# Designing a minibinder for a viral resolvase

The target is a viral resolvase, with this sequence: MIWELHTMLESKIEKDSVAEAKKYGWFSFKVVSPNFRGAPDRAFIKDGMTVYIEYKQLGKKPTPLQSKVHQIFLDHGVTVHIATSVNETMEILNNEVN

The starting minibinder has this sequence: SEEEEEEEEEIDELLTQMALWLFRNIINAFRQAGGDERKKRRVRPFRRRQVRIMRRLWRRLRRRRRRRS

Folding the sequences together gives this model.
């Protein structure tokens, strides 16, 4: 029960973030990567910008595998952001504008 | 050493998976855009960027494999 609530919170954060970002012109899609554990969950696109976000519950950090994959992505020009709330999503997206 | 060789092979696998992931992103983006021309116009520059990254990854993978062959 408690882990189900935590899982719902991450899914709800992502869903609500997508809805909020859409109001500000962001197109987004879920990235399905069943054989690539650690890859980020969602991409947001606006005005030639691309933002990848991994959603975590507040207080949770990327797993060691996620951190290794995120570092390889960063080394090759792809930043993976971590968000724990709708507000954090919008802060990330707003910082990418300009 | 054999441990260093295994680490390099793991890195090559991760880079391969990243390249495939970028390709999958392009497919997913167009699938989600569907027939909507406004969304497709947004996806085209996204595709160009992912392709540029993918090409760089494939070039690096080829160089790494040549050094070990």
């Amino acid at each position: 029960m408690i882990w189900e609530l935590h899982t719902m919170l991450e899914s709800k954060i992502e869903k609500d973030s997508v809805a909020e970002a859409k109001k500000y012109g962001w197109f987004s899609f879920k990235v399905v990567s069943p054989n690539f554990r650690g890859a980020p969950d969602r991409a947001f696109i606006k005005d030639g910008m691309t933002v990848y976000i991994e959603y975590k519950q507040l207080g949770k950090k990327p797993t060691p595998l996620q951190s290794k994959v995120h570092q390889i992505f960063l080394d090759h020009g792809v930043t993976v952001h971590i968000a724990t709330s709708v507000n954090e999503t919008m802060e990330i997206l707003n910082n990418e504008v300009n | 050493s054999e441990e260093e060789e295994e680490e390099e092979e793991e890195i090559d696998e991760l880079l391969t998976q990243m390249a495939l992931w970028l390709f999958r992103n392009i497919i997913n983006a167009f699938r989600q855009a569907g027939g909507d021309e406004r969304k497709k116009r947004r996806v085209r520059p996204f595709r160009r960027r992912q392709v540029r990254i993918m090409r760089r990854l494939w070039r690096r993978l080829r160089r790494r494999r040549r050094r070990r062959s």

Every structure and every effect on binding described here comes from computation, not experiment.

## Around the target's Tyr52 and Phe27

The starting binder is our template, the best design so far, on which edits are made. Changing its leucine 22 to tyrosine and glutamine 50 to arginine is likely a major setback for binding. In the template, Gln50 hydrogen-bonds to the target's Tyr52, which Leu22 only grazes. The variant cannot be placed reliably on the target, so its contacts are unknown. Two larger side chains may crowd Tyr52.

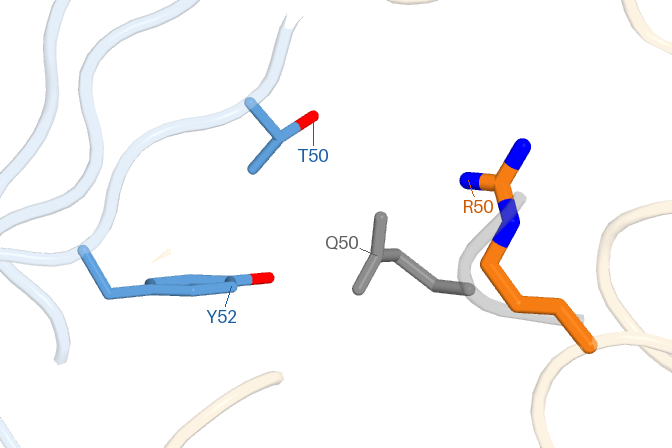
Glutamine 50 to arginine near the target's Thr50 and Tyr52, laid onto the template's pose, with the old side chain gray, the new one orange and target residues blue. Here and below, any dashes link polar atoms that lie close in one sampled model; the discussion ignores those that don't recur across predictions.

After editing alanine 33 to valine and arginine 42 to threonine, predicted affinity stands far below the template's. The binder's Ala33 lightly brushes the target's Phe27, while Arg42 hydrogen-bonds to the backbone of the target's Gly25. No dependable pose emerges. Threonine is probably too short to reach that backbone, but both new residues also branch at the beta carbon, which helices tend to disfavor.

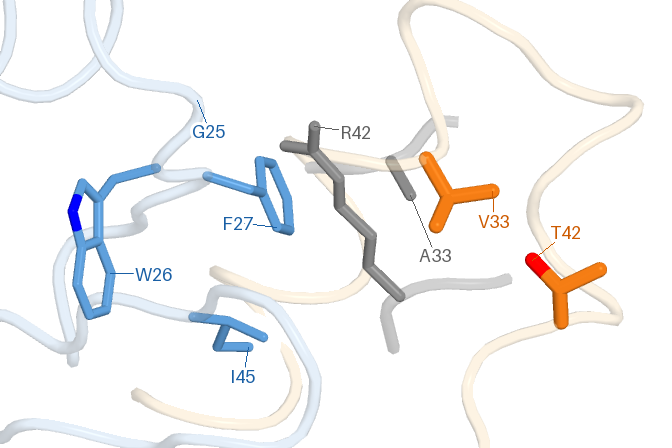
Arginine 42 to threonine and alanine 33 to valine, overlaid on the template's pose near the target's Gly25, Trp26, Phe27 and Ile45.

## The Phe36 pocket and the His76 edge

If we change tryptophan 21 to arginine and arginine 56 to asparagine, the prediction is much looser binding. The template's Trp21 fills a pocket formed by the target's Val31, Phe36, Ala39, Pro40, Tyr52 and Phe73, and hydrogen-bonds to Ser33. The binder's Arg56 only skims the target's His76. The variant's placement is uncertain, but putting a charge into a largely nonpolar pocket is the likelier problem.

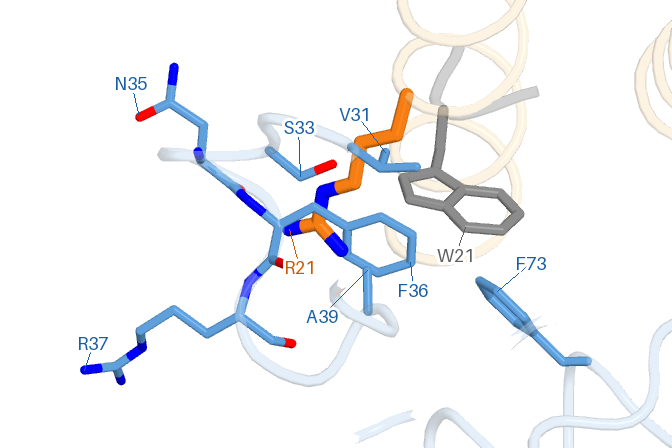
Tryptophan 21 to arginine, overlaid on the template's pose among the target's Val31, Ser33, Phe36, Ala39 and Phe73.

One would expect the design with leucine 15 to alanine and glutamine 50 to alanine to bind far more weakly than the template. The binder's Leu15 rests on the target's His76, and Gln50 supplies its hydrogen bond to Tyr52. Alanine offers little packing surface and no side-chain hydrogen bond, and no trustworthy complex forms. Both replacements of Gln50 occur in losing designs, suggesting that it matters, though neither is tested alone.

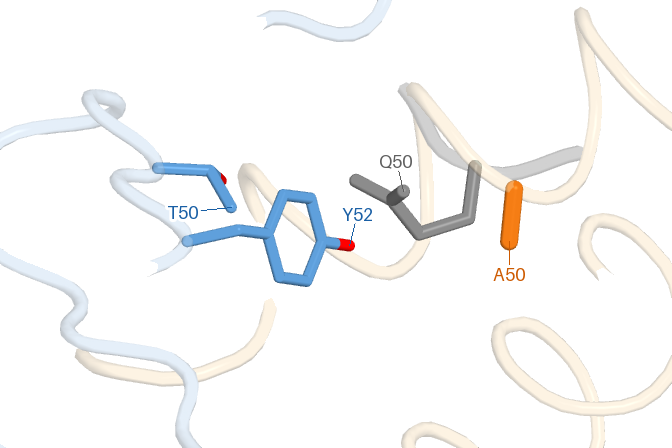
Glutamine 50 to alanine, overlaid on the template's pose beside the target's Thr50 and Tyr52.

## The strand surface around Phe29

Editing arginine 24 to histidine and phenylalanine 46 to methionine is likely a severe setback. The template's Phe46, on its second helix, lies against the target's Phe29, Ile45 and Thr50, while Arg24 sits at the fringe of the target's Val32 and Ser33. The variant has no convincing pose. Methionine is hydrophobic, but its flexible chain may cover this surface less well than a flat ring.

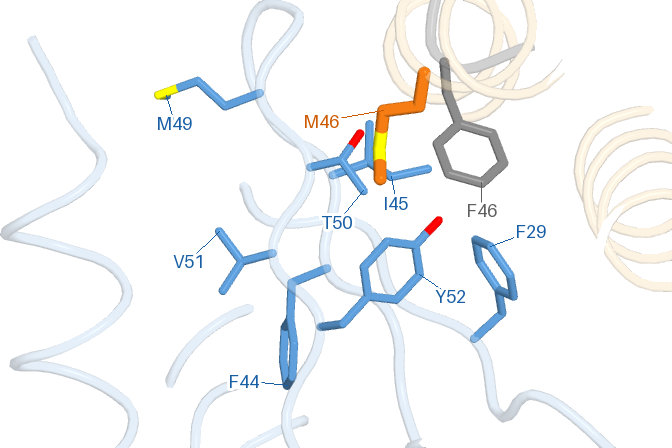
Phenylalanine 46 to methionine, overlaid on the template's pose near the target's Phe29, Ile45, Thr50 and Tyr52.

With arginine 24 to lysine and asparagine 28 to phenylalanine, computed affinity falls well below the template's. The binder's Asn28 touches the target's Phe29, so an aromatic partner might seem attractive, yet the variant finds no reliable position. The ring may be too bulky here. Alternatively, lysine may not substitute for the lightly engaged Arg24, despite keeping its charge.

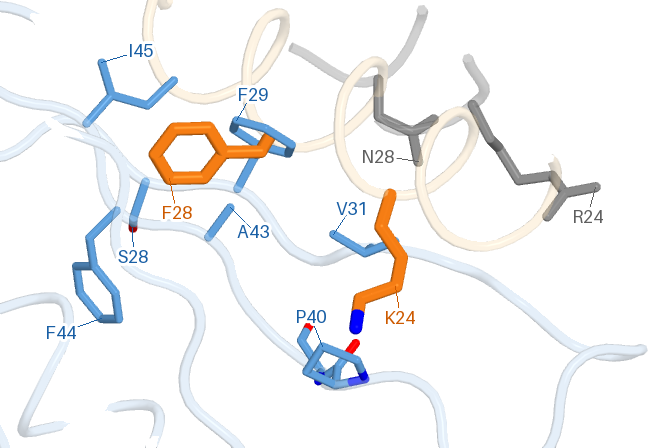
Asparagine 28 to phenylalanine and arginine 24 to lysine, overlaid on the template's pose near the target's Phe29, Val31, Pro40 and Ile45.

If we change phenylalanine 46 to tyrosine and leucine 57 to valine, we see tighter predicted binding. The binder's Tyr46 keeps the old ring's packing on the target's Phe29, Ile45 and Thr50, and now also packs against and hydrogen-bonds to Tyr52. Val57 touches the target's His76 as leucine did. Along the binder's first helix, Trp21 gains packing on the target's Ser33, Arg24 meets Pro34, and Asn25 bonds to the Val32 backbone. The added hydroxyl is a plausible cause, although the edits are not separated. This design becomes the template.

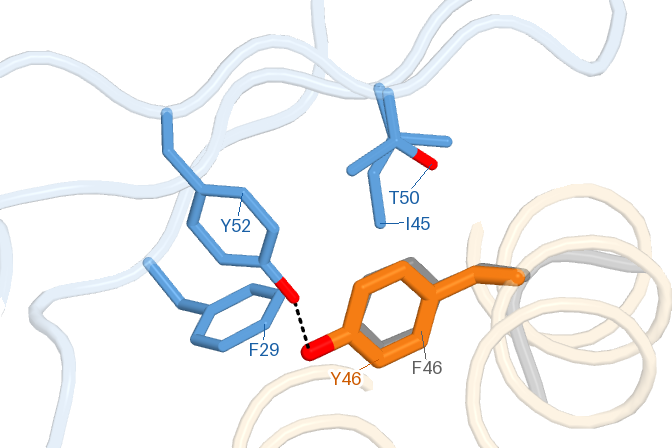
Phenylalanine 46 to tyrosine beside the target's Phe29, Ile45, Thr50 and Tyr52.

## Pro34, His76 and the neighboring pocket

One would expect the variant with arginine 24 to lysine and arginine 56 to histidine to bind much more weakly than this template. Here the binder's Arg24 leans on the target's Pro34, and Arg56 hydrogen-bonds to the His76 backbone. The variant's pose is unresolved. Lysine lacks arginine's flat guanidinium group and histidine lacks its reach, so either edit could be responsible.

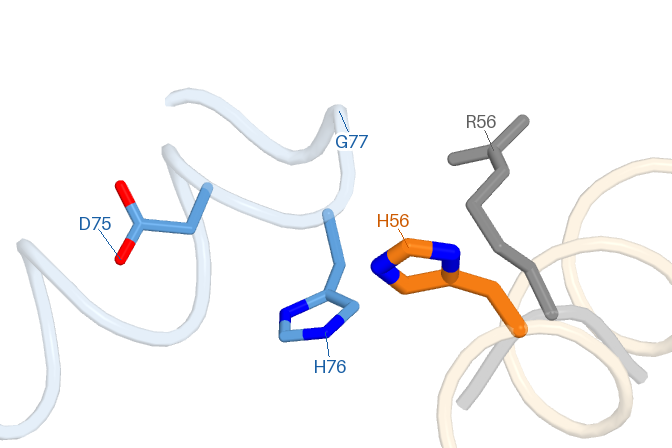
Arginine 56 to histidine, overlaid on the template's pose near the target's Asp75, His76 and Gly77.

Changing tryptophan 21 to phenylalanine and lysine 39 to aspartate is likely an improvement in binding. The binder's Phe21 packs against all the same pocket residues, giving up only the hydrogen bond to the target's Ser33. Asp39 touches the target's Phe27 as lysine did. The binder's Asn25 gains contact with the target's Phe29, while Met18 leaves Val78 and Tyr46 stops packing on Tyr52 but retains its hydrogen bond.

These contacts do not clearly explain the gain. The smaller ring may fit more comfortably, or aspartate may relieve repulsion within the arginine-rich second helix. Both edits join the template.

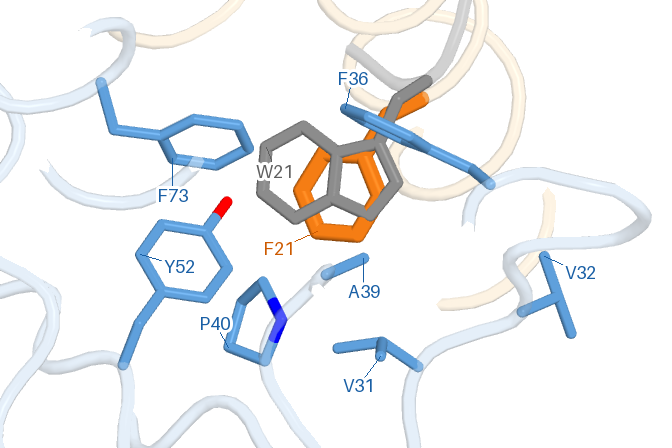
Tryptophan 21 to phenylalanine among the target's Val31, Phe36, Ala39, Pro40, Tyr52 and Phe73.

## The flanks at Gly25 and Ile72

After leucine 15 to valine and arginine 42 to isoleucine, predicted affinity stands about level with the template's. The binder's Leu15 now only grazes the target's Ile72 and His76, whereas Val15 settles on His76. Ile42 trades the Gly25 backbone bond for packing on the target's Phe27 and Ile45. Elsewhere, the binder's Met18 regains the target's Val78, Arg60 bonds to the Asp75 backbone, and Arg56 stops packing on His76. Nonpolar contact may offset the lost bond, and beta branching at 42 appears tolerable here. The template is unchanged.

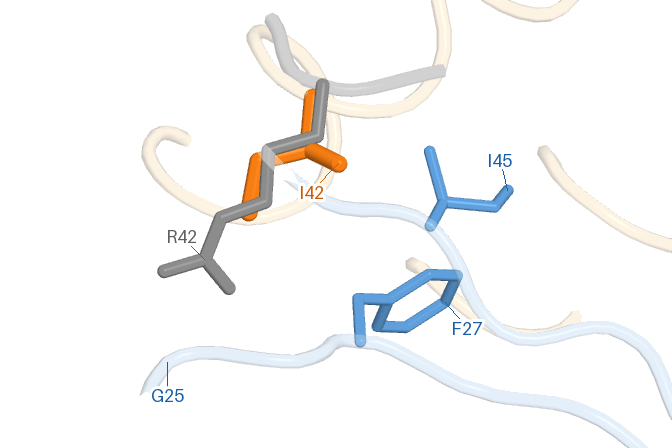
Arginine 42 to isoleucine near the target's Gly25, Phe27 and Ile45.

If we introduce leucine 15 to phenylalanine and alanine 29 to arginine, modelled binding becomes far looser. The template's Leu15 is peripheral, but its small Ala29 sits directly against the target's Phe29. No credible pose is found. A long, charged side chain may not fit that close approach, though the larger ring at 15 could also interfere.

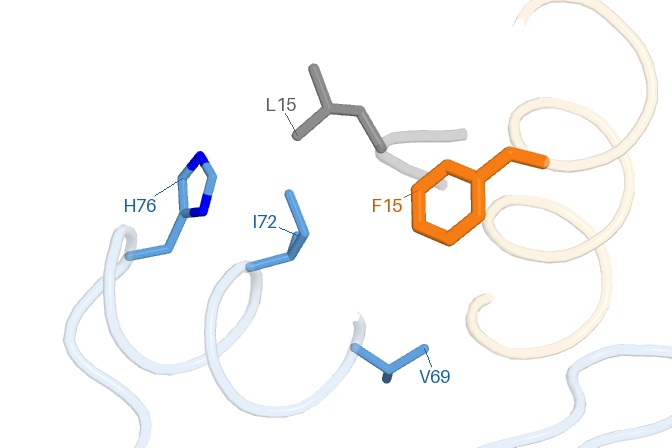
Leucine 15 to phenylalanine, overlaid on the template's pose near the target's Val69, Ile72 and His76.

## Tyr52 and the pocket beside it

One would expect the design with leucine 22 to glutamine and tyrosine 46 to phenylalanine to bind far more weakly than the template. The binder's Gln22 grazes the target's Tyr52 just as leucine did. Phe46 still covers the target's Phe29, Ile45 and Thr50 but cannot hydrogen-bond to Tyr52, and the binder's Arg60 loses its packing on His76. This supports a role for the hydroxyl, although a polar residue at 22 might also destabilize the binder.

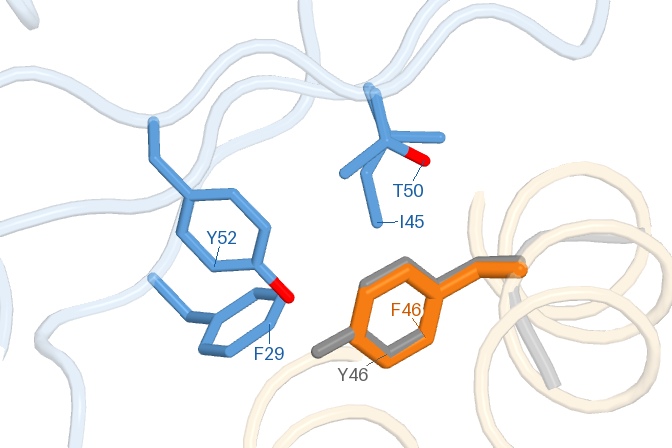
Tyrosine 46 to phenylalanine beside the target's Phe29, Ile45, Thr50 and Tyr52.

Editing phenylalanine 21 to tryptophan and valine 57 to isoleucine is likely a setback. The binder's Trp21 fills the same pocket and restores the bond to the target's Ser33, while Ile57 stays on His76. The binder's Met18 gains the target's Val78, Gln32 bonds to the Lys30 backbone and Arg42 meets Phe27, but Asn25 loses Phe29. Added contacts evidently need not improve the prediction. Phenylalanine may simply fit better, with the edit at 57 a possible contributor.

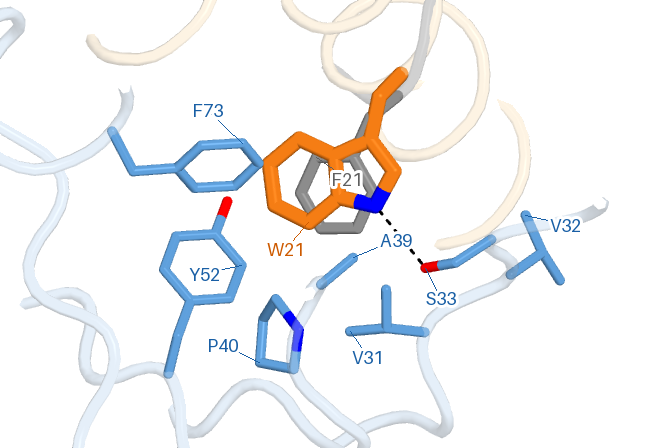
Phenylalanine 21 to tryptophan among the target's Val31, Ser33, Ala39, Pro40, Tyr52 and Phe73.

With phenylalanine 21 to histidine and arginine 24 to alanine, computed affinity stands below the template's. Of the target's pocket residues, His21 retains only Phe36, and Ala24 gives up Pro34 without finding a lasting partner. The binder's Met18 picks up Phe36, while Asn25 loses Phe29. A smaller, more polar ring seems poorly suited to the pocket, and trimming Arg24 may add to the loss.

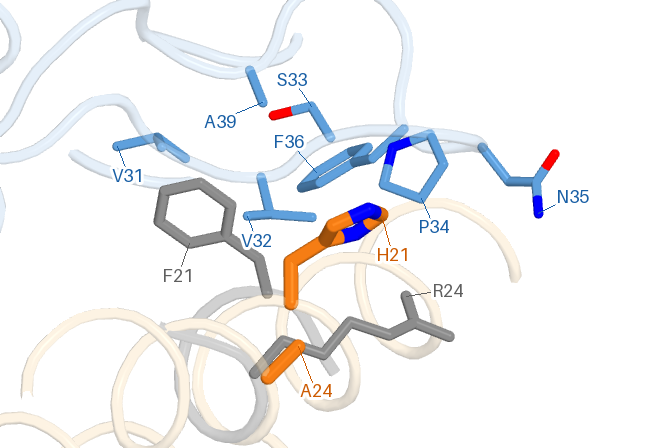
Phenylalanine 21 to histidine and arginine 24 to alanine near the target's Val31, Ser33, Pro34, Phe36 and Ala39.

If we change phenylalanine 21 to isoleucine and alanine 29 to tyrosine, the prediction is much looser binding. These edits replace the binder's pocket-filling ring and its small contact with the target's Phe29, and the variant cannot be positioned with confidence. Isoleucine may underfill the pocket, while tyrosine, like arginine earlier, may be too large at 29.

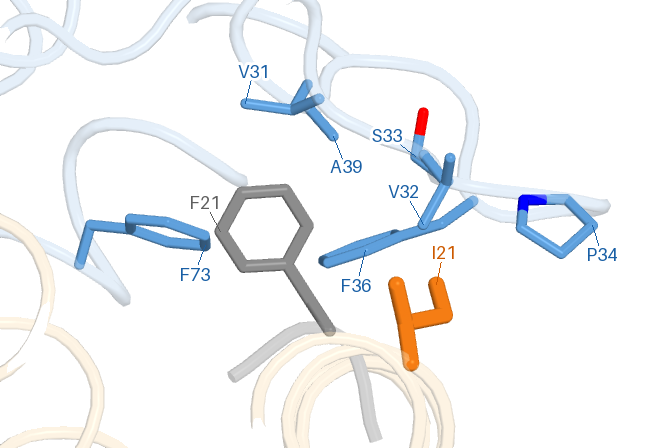
Phenylalanine 21 to isoleucine, overlaid on the template's pose among the target's Val31, Phe36, Ala39 and Phe73.

## The strand edge at Lys30 and Phe27

One would expect the variant with asparagine 28 to glutamate and valine 43 to alanine to bind about as tightly as the template. The binder's Asn28 bonds to the target's Lys30 backbone and touches Val32. Glu28 loses that bond but packs on both Phe29 and Val32. Ala43 no longer reaches the target's Phe27, which the binder's Arg42 now contacts, perhaps compensating. Neither edit is kept.

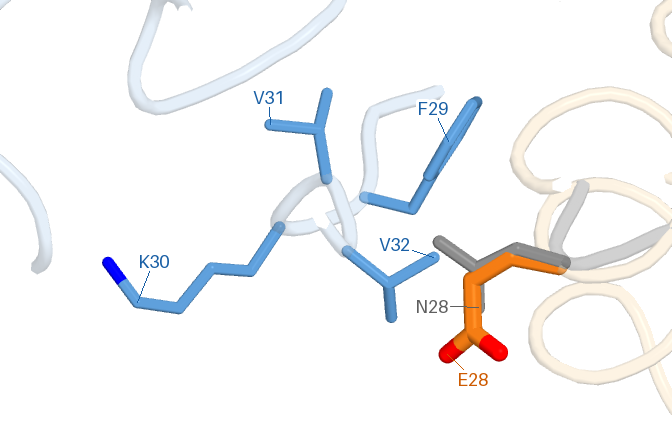
Asparagine 28 to glutamate near the target's Phe29, Lys30, Val31 and Val32.

## What the target wants

The best design carries tryptophan 21 to phenylalanine, lysine 39 to aspartate, phenylalanine 46 to tyrosine and leucine 57 to valine. It has a confidently modelled interface and is predicted to bind far better than the start.

Its sequence is: SEEEEEEEEEIDELLTQMALFLFRNIINAFRQAGGDERDKRRVRPYRRRQVRIMRRVWRRLRRRRRRRS

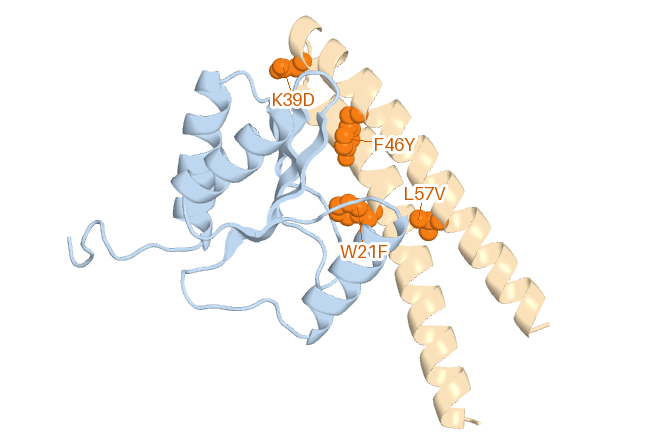
The final complex, with the target pale blue, the binder pale orange and side chains that differ from the start as orange spheres.

The predictions favor two aromatic anchors on the binder: phenylalanine at 21, in the pocket lined by the target's Val31, Phe36 and Phe73, and tyrosine at 46, covering Phe29 and Ile45 while hydrogen-bonding to Tyr52. They also favor keeping the binder's Gln50 at Tyr52, Arg24 against Pro34, Arg56 at the His76 backbone and a small Ala29 against Phe29.

In the final model, the binder's Leu14, Met18, Ile53 and Val57 provide nonpolar cover across the target's Ile72, Phe73, His76 and Val78. The binder's Glu10 and Arg60 form salt bridges with the target's Lys68 and Asp75, respectively. Binder positions 15, 28, 42 and 43 tolerate some substitutions.

Because every edit comes paired, these preferences remain inferences. The predictions disfavor charged, small polar or aliphatic replacements at binder position 21, bulky residues at 29, replacing Leu22, and losing the hydrogen bonds from positions 46 and 50 to the target's Tyr52.